# Substitutions in a nanobody against an anti-sigma factor antagonist

The surface covered by this nanobody was made of helices and neighbouring loops, with hydrophobic side chains lying beside acidic ones. It belonged to an anti-sigma factor antagonist from Planctomycetota, possibly one domain of a larger protein. Nothing was measured at the bench: all structures and effects on binding were computed.

Target sequence: MKIESQKYNDVMVLRLQGDFTGETLKSLEDETSNAFAAKVSGIVLDMNKVVFMDSQALEYMVDLTEQCRENTRQLKLAGLDETCTKILELTGLLPQFDTYTELTEAVKSFA

Starting nanobody: QVQLVETGGGSVQAGDSLTLSCAASERIFDFPMEGWYRQVPGKEREPVAALFNSTGRQNYADSVEGRFTISRDNAKNTMYLRMSSLKPEDTAVYYCAAIDIEDDSRILVYWGQGTQVTVSS

Co-folded model of the target and the binder:
Amino acid sequence: MKIESQKYNDVMVLRLQGDFTGETLKSLEDETSNAFAAKVSGIVLDMNKVVFMDSQALEYMVDLTEQCRENTRQLKLAGLDETCTKILELTGLLPQFDTYTELTEAVKSFA
Amino acid sequence: QVQLVETGGGSVQAGDSLTLSCAASERIFDFPMEGWYRQVPGKEREPVAALFNSTGRQNYADSVEGRFTISRDNAKNTMYLRMSSLKPEDTAVYYCAAIDIEDDSRILVYWGQGTQVTVSS
């Protein structure tokens, strides 16, 4: 999985590309650690180019939400496709996430 | 082709407890996720509880958290939903499901036939 990071004010945007799985999430763990070290107020995961997501990736996102809350940071998701949205709905996890259709909406929400 | 059969539904009074069982024809623990769902006539089926089989993590709808507990017995190939402090709003047909995600991101859901739970005030 490839990750492009960009900072907008004190919000870190992480753009994910490829498979989001338990076997490929290490680079995301590294990038979120960098965001915490940079003391950003929030993280946006742009998932527009995520092509596959497994149950271990779902559990990581829950853990990341909890970690952000413990560190007084917000986590927001943008660009979920229909399949990823359905997985979150079926598992009952969707209400735990702050989701946006477009990346620009998610970034503006930190106003 | 997994077949799921729910049992344990019935009519109870508000405040009562009820335990639903979901027996599977194949090992449901080979699926990444499983859960309980409910449907009121005229509404979409909604998630109630989910279990992630690799870690044992549980997730609950806000409306049932603290009152309902999902569990499993691997030896019996059976999943359970223990419902306590039942309310009239919990009246629905309850379904169990096993959920798989194919390599091409296709979602496969194997549903039971459902069991009615009716809670009177």
């Amino acid at each position: 999985m490839k990750i492009e990071s960009q900072k907008y004010n004190d919000v870190m945007v992480l753009r994910l590309q490829g498979d989001f799985t338990g076997e490929t999430l290490k680079s995301l763990e590294d990038e979120t650690s960098n965001a915490f070290a940079a003391k950003v107020s929030g993280i946006v995961l742009d998932m527009n180019k995520v092509v596959f997501m497994d149950s271990q990736a779902l559990e990581y996102m829950v853990d990341l939400t909890e970690q952000c809350r413990e560190n007084t940071r917000q986590l927001k998701l943008a660009g979920l496709d229909e399949t990823c949205t359905k997985i979150l709905e079926l598992t009952g996890l969707l209400p735990q996430f702050d989701t946006y259709t477009e990346l620009t909406e998610a970034v503006k929400s930190f106003a | 082709q997994v077949q799921l059969v729910e049992t344990g539904g019935g009519s109870v009074q508000a405040g009562d407890s009820l335990t639903l069982s979901c027996a599977a024809s194949e090992r449901i623990f080979d699926f990444p996720m499983e859960g309980w769902y409910r449907q009121v006539p005229g509404k979409e089926r909604e998630p109630v509880a989910a279990l992630f089989n690799s870690t044992g993590r549980q997730n609950y709808a806000d409306s049932v958290e603290g009152r309902f507990t999902i569990s499993r017995d691997n030896a019996k190939n059976t999943m359970y939903l223990r419902m306590s402090s039942l309310k009239p709003e919990d009246t629905a047909v309850y379904y169990c499901a096993a959920i798989d995600i194919e390599d091409d991101s296709r979602i496969l859901v194997y549903w039971g036939q459902g069991t009615q739970v009716t809670v009177s005030s």

Residues were numbered sequentially along each chain, not by an antibody scheme. Each candidate was built on and compared with the working design, meaning the best binder up to that point.

## Glu34Ile

With Glu34Ile, the binder was predicted to perform like the starting design. Neither residue at this CDR1 position made steady contact with the target, which probably explained the indifference. Elsewhere, binder Val109 gained contact with target Leu90, while binder Ser54 lost its hydrogen bond to target Glu59. The substitution was not kept.

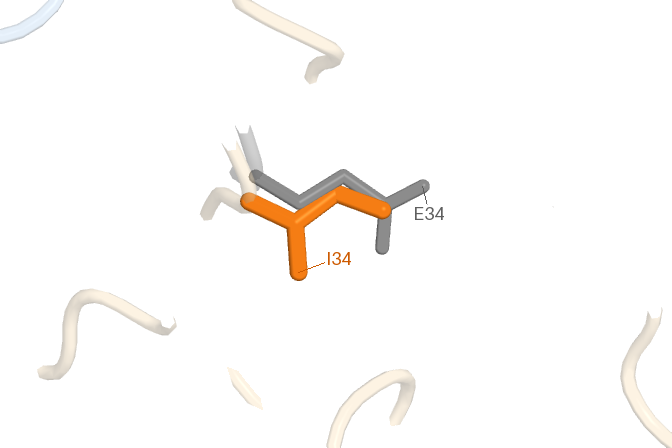
Glu34Ile, with the old side chain in gray and the new in orange; target residues are blue in the close-ups, though none is near enough to appear here. Only one of the repeated predictions is pictured each time, with dashes for its possible hydrogen bonds; the text counts only contacts that most of the models share.

## Ser54Gly

Ser54Gly left predicted binding essentially unaffected. The CDR2 serine had hydrogen-bonded to target Glu59, whereas glycine made no lasting contact. That bond therefore seemed dispensable, perhaps because binder Thr55 and Arg57 also engaged the glutamate. The working design stayed as it was.

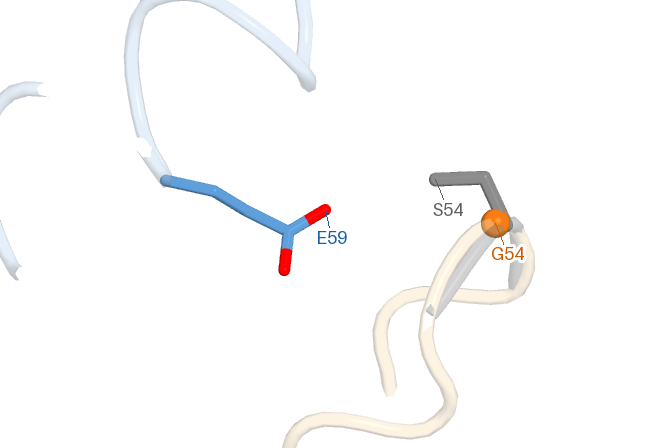
Ser54Gly beside target Glu59.

## Thr55Ile

The computed verdict on Thr55Ile was strongly detrimental. Threonine, in CDR2, had both rested against target Glu59 and hydrogen-bonded to it; with isoleucine, the complex could not be modelled reliably. Losing the hydroxyl and placing a larger hydrocarbon beside a carboxylate was a plausible cause. Threonine stayed.

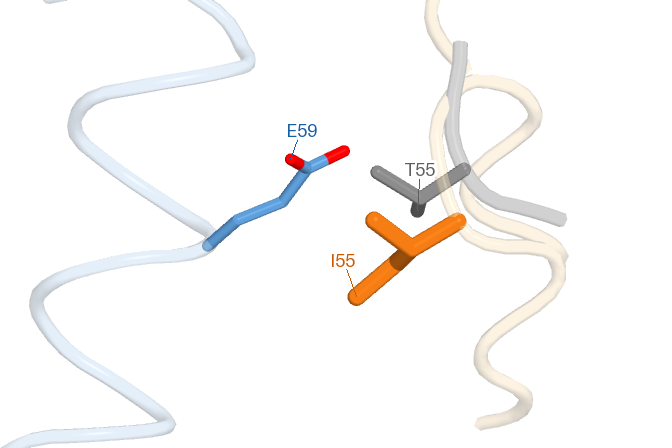
Thr55Ile beside target Glu59.

## Phe52Tyr

The binder with Phe52Tyr was a far weaker predicted hit than the working design. Its CDR2 phenylalanine had nestled among target Ser55, Leu58, Glu59, Thr91 and Leu93, but tyrosine gave no trustworthy binding arrangement. This partly hydrophobic site may have had no room or partner for an added hydroxyl. The candidate was dropped.

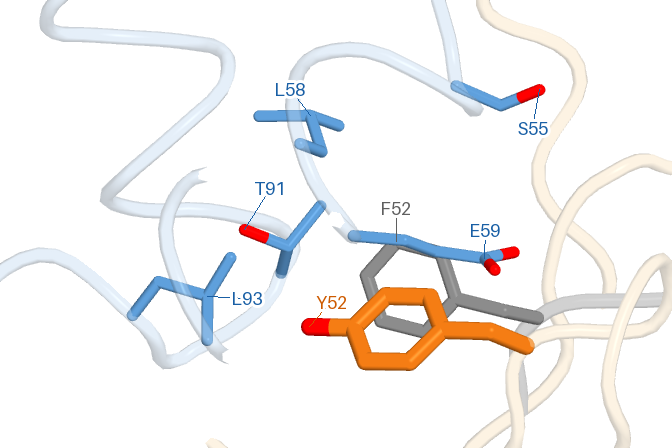
Phe52Tyr among target Ser55, Leu58, Glu59, Thr91 and Leu93.

## Ser54Met

Computed against the working design, Ser54Met came out flat for binding. Methionine gave up serine's hydrogen bond to target Glu59 and only grazed target Gln56. Extra length alone apparently offered little at this CDR2 position, and serine remained.

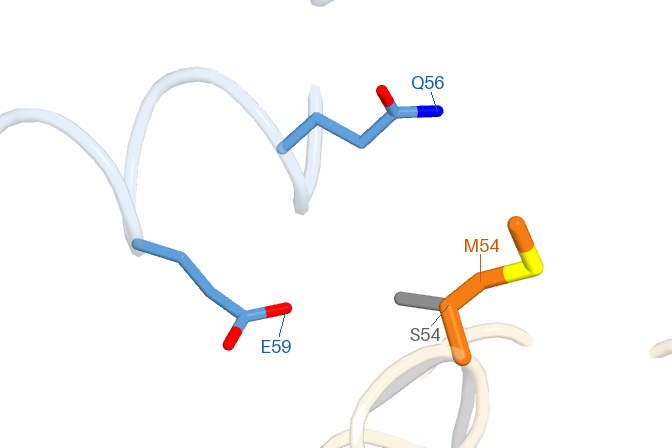
Ser54Met near target Gln56 and Glu59.

## Ser54Arg

The Ser54Arg variant's predicted grip was tighter than before. Arginine lay against target Gln56 and replaced serine's hydrogen bond to target Glu59 with a salt bridge. Since glycine and methionine had changed little, a positive charge reaching the acid was the likely advantage.

The gain came even though binder Glu102 approached the like-charged target Asp54 and binder Ala50 lost contact with target Thr91. This candidate became the working design.

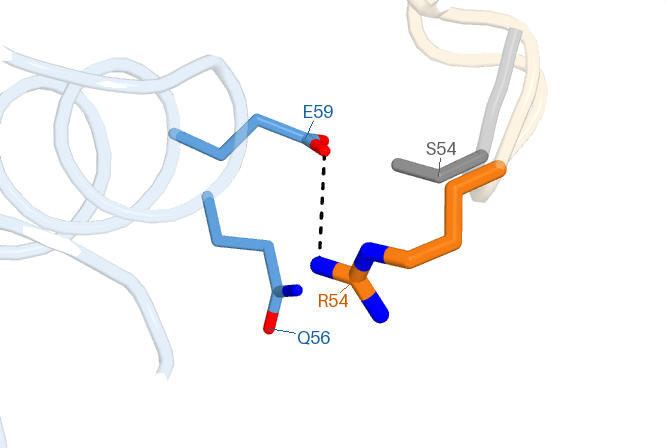
Ser54Arg near target Gln56 and Glu59.

## Asn59Asp

With Asn59Asp, the binder was predicted to underperform the working design badly. The CDR2 asparagine had hydrogen-bonded to the backbone of target Thr91 and Gly92 and to target Gln96, while touching target Leu93. With aspartate, no dependable placement of the binder emerged. Aspartate has nearly the same shape but is charged and cannot donate hydrogen bonds, so the amide was probably what mattered. Asparagine was retained.

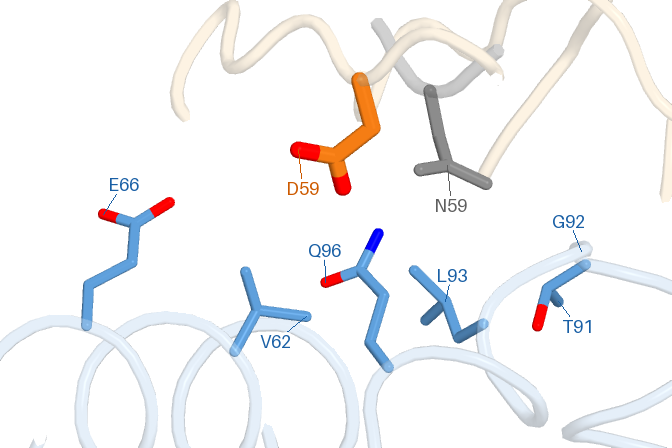
Asn59Asp with nearby target residues, including Thr91, Gly92, Leu93 and Gln96.

## Arg54Tyr and Asn59Ser

The bottom line on Arg54Tyr with Asn59Ser was much poorer predicted binding. In CDR2, tyrosine kept the contact with target Gln56 but lost the salt bridge to target Glu59. Serine, shorter than asparagine, merely brushed target Thr91, Gly92, Leu93 and Gln96, without the former hydrogen bonds. Either loss could have contributed, and the paired test could not separate them. Neither substitution was kept.

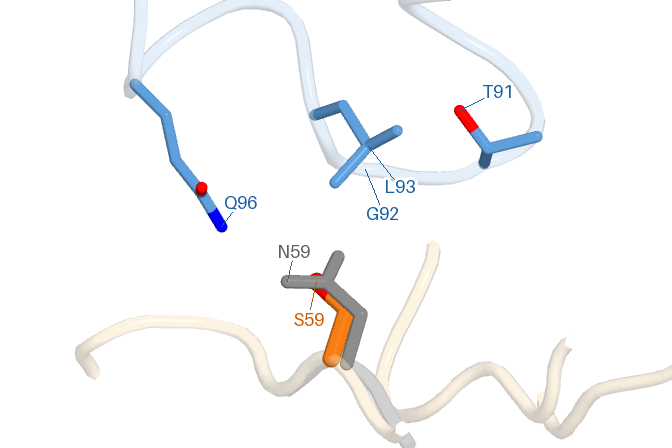
Asn59Ser near target Thr91, Gly92, Leu93 and Gln96.

## Ile107Trp

Ile107Trp was judged beneficial for predicted binding. The CDR3 isoleucine had touched target Lys86 and Ile87. Tryptophan left Lys86 but spread across target Phe52, Asp54, Ser55, Leu58, Ile87 and Thr91, and hydrogen-bonded to the backbone of target Met53. Its broad ring, which carries a hydrogen-bond donor, seemed well suited to a hydrophobic patch bordered by accessible backbone.

Binder Glu102 also ceased to crowd target Asp54, and binder Ile99 gained contact with target Leu90. Trp107 joined Arg54 in the working design.

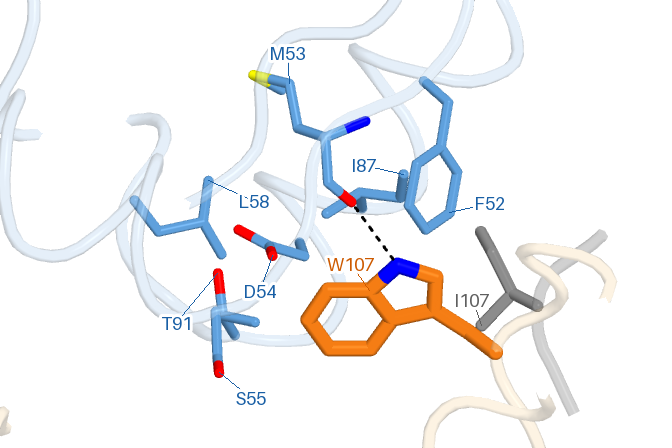
Ile107Trp among target Phe52, Met53, Asp54, Ser55, Leu58, Ile87 and Thr91.

## Phe52Glu

The binder carrying Phe52Glu was a much weaker hit in the prediction. In the working design, this CDR2 ring sat against target Ser55, Glu59 and Leu93; with glutamate, the binder's position became uncertain. Replacing aromatic packing with a negative charge beside a target acid and a leucine was a likely reason. The substitution was discarded.

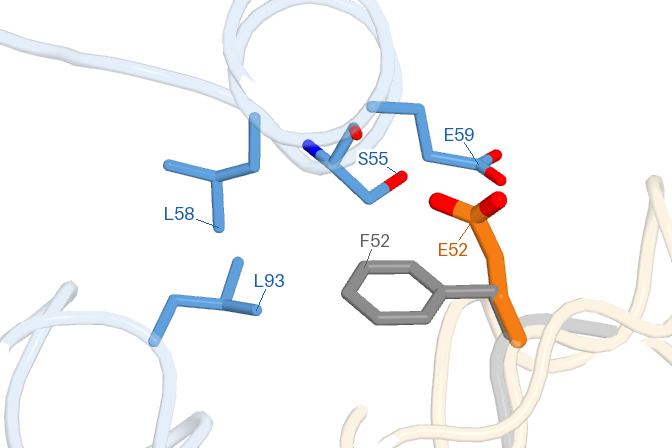
Phe52Glu laid onto the working design's pose, near target Ser55, Leu58, Glu59 and Leu93.

## Pro32Gly

The computed outcome of Pro32Gly was negative for binding. Both residues at this CDR1 position only skimmed target Ser55, so direct contact did not explain the decline. Glycine's flexibility may have unsettled the neighbouring CDR3: binder Ile101 and Trp107 lost contact with target Asp54, and binder Glu102 again approached that like charge, although it gained a hydrogen bond to target Ser55. Proline stayed.

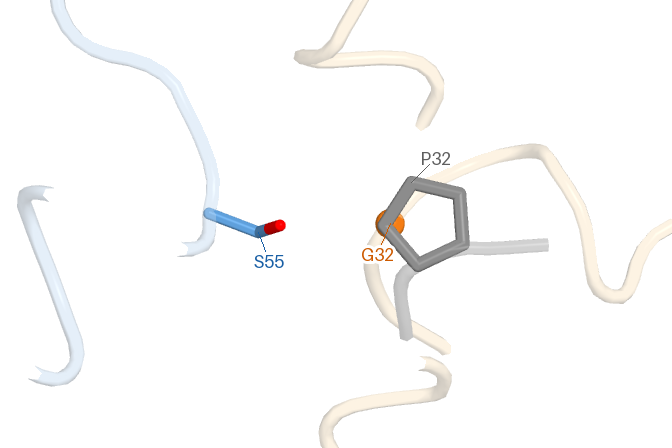
Pro32Gly near target Ser55.

## Ile101Met

The Ile101Met variant's modelled grip was no tighter or looser than before. In CDR3, methionine preserved isoleucine's contact with target Asp54 and also reached target Phe52. Binder Met33 gained packing against target Leu58 and Ile87, but binder Trp107 drew away from target Thr91, and binder Val109 from target Leu90. These shifts may have cancelled out, and the working design was unchanged.

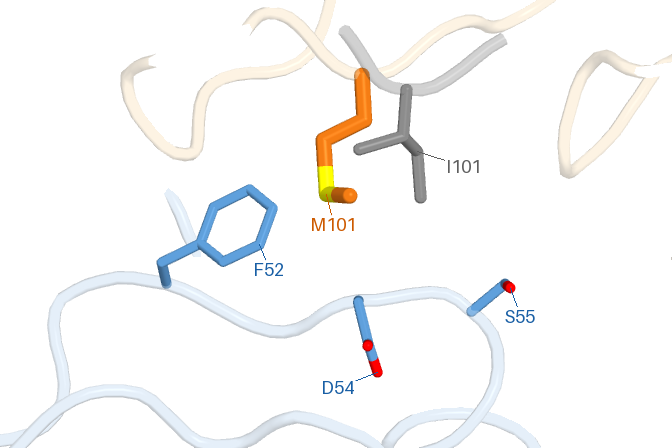
Ile101Met near target Phe52, Asp54 and Ser55.

## Phe52Leu

With Phe52Leu, the binder was predicted to fall far short of the working design. Leucine retained contact with target Glu59 but not with target Ser55 or Leu93. Binder Arg57 also lost its salt bridge to target Glu59, and binder Asn59 its hydrogen bond to the backbone of target Thr91.

Taken with the tyrosine and glutamate results, this suggested that CDR2 needed the size and flat, nonpolar shape of phenylalanine here, and that hydrophobicity alone was not enough. Phenylalanine remained.

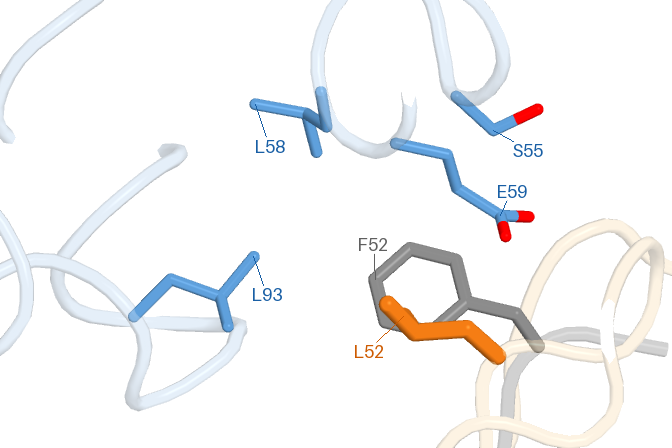
Phe52Leu near target Ser55, Leu58, Glu59 and Leu93.

## Met33Ile and Ile99Leu

Met33Ile together with Ile99Leu improved predicted binding. In CDR1, isoleucine touched target Ser55 and Thr91, as methionine had. In CDR3, leucine traded firm contact with target Leu90 for glancing ones with Ile87, Leu90 and Thr91.

These contacts gave no obvious reason for the gain. Binder Ala50 and Phe52 now packed against target Thr91, suggesting a subtle reseating, though other contacts were lost, including that of binder Trp107 with target Leu58. Neither substitution could be credited alone, and both entered the working design.

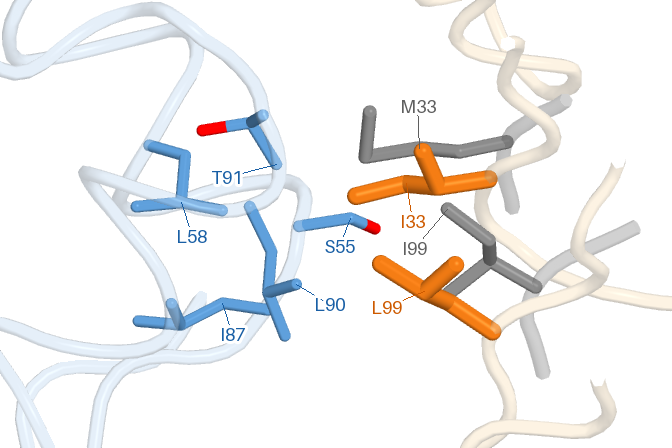
Met33Ile and Ile99Leu near target Ser55, Leu58, Ile87, Leu90 and Thr91.

## Asp104Gly and Ser105Lys

The computed verdict on Asp104Gly with Ser105Lys was inconsequential. Both CDR3 positions lay at the fringe of target Phe52 before and after. Removing an acid and adding a base probably did little because neither position engaged a charged target residue. The pair was not adopted.

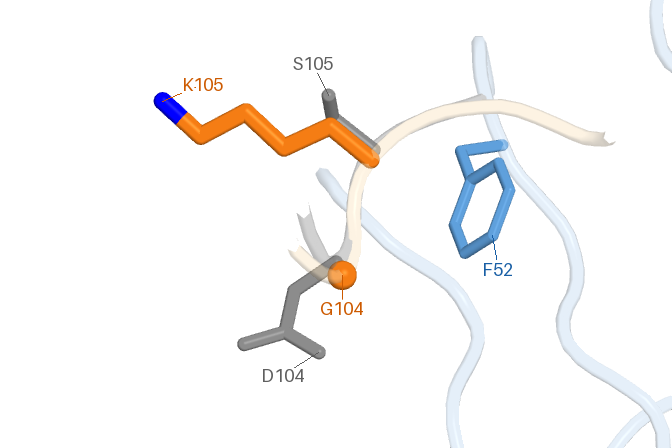
Asp104Gly and Ser105Lys near target Phe52.

## Ser105Ala

The binder with Ser105Ala was a predicted hit comparable to the working design. Alanine settled against target Phe52, which the CDR3 serine had only brushed. A methyl group suits an aromatic neighbour, but this peripheral contact was apparently too small to matter. Serine was kept.

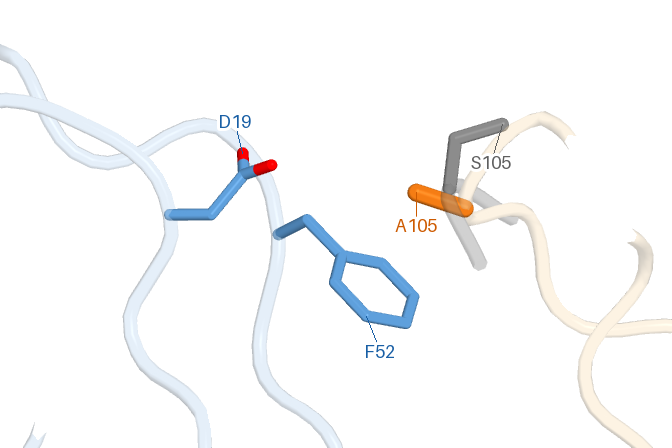
Ser105Ala near target Asp19 and Phe52.

## The resulting nanobody

The best design overall carried Met33Ile, Ser54Arg, Ile99Leu and Ile107Trp. It was predicted to bind far better than the starting nanobody, and its interface was modelled with confidence.

Final sequence: QVQLVETGGGSVQAGDSLTLSCAASERIFDFPIEGWYRQVPGKEREPVAALFNRTGRQNYADSVEGRFTISRDNAKNTMYLRMSSLKPEDTAVYYCAALDIEDDSRWLVYWGQGTQVTVSS

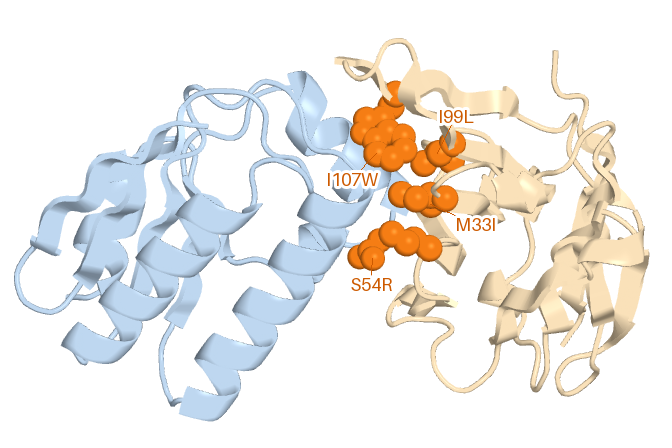
The final complex, with the target in pale blue, the binder in pale orange and the side chains that differ from the start as orange spheres.

## What this target wanted from a binder

The predictions favored a CDR2 closely matched to the target in both shape and charge. Binder position 52 needed phenylalanine against target Leu58, Glu59, Thr91 and Leu93. Target Glu59 was best met by arginine at binder position 54 and a hydroxyl-bearing threonine at 55, alongside binder Arg57, which also paired with target Asp63 but was never varied. Binder position 59 called for asparagine's amide, bonding to target Gln96 and the backbone of Thr91 and Gly92.

In CDR3, the models preferred tryptophan at position 107, covering target Phe52 and Ile87 and bonding to the backbone of Met53. Binder Ile33 and Leu99 were favored as a pair near target Thr91. The untested framework residues Tyr37, Pro47 and Trp111 completed the interface around target Leu90 and Gly92.

The predictions argued against tyrosine, glutamate or leucine at binder position 52, isoleucine at 55, aspartate at 59, glycine at 32, and the pairing of Tyr54 with Ser59. The substitutions tried at binder positions 34, 101, 104 and 105 made little difference to expected binding.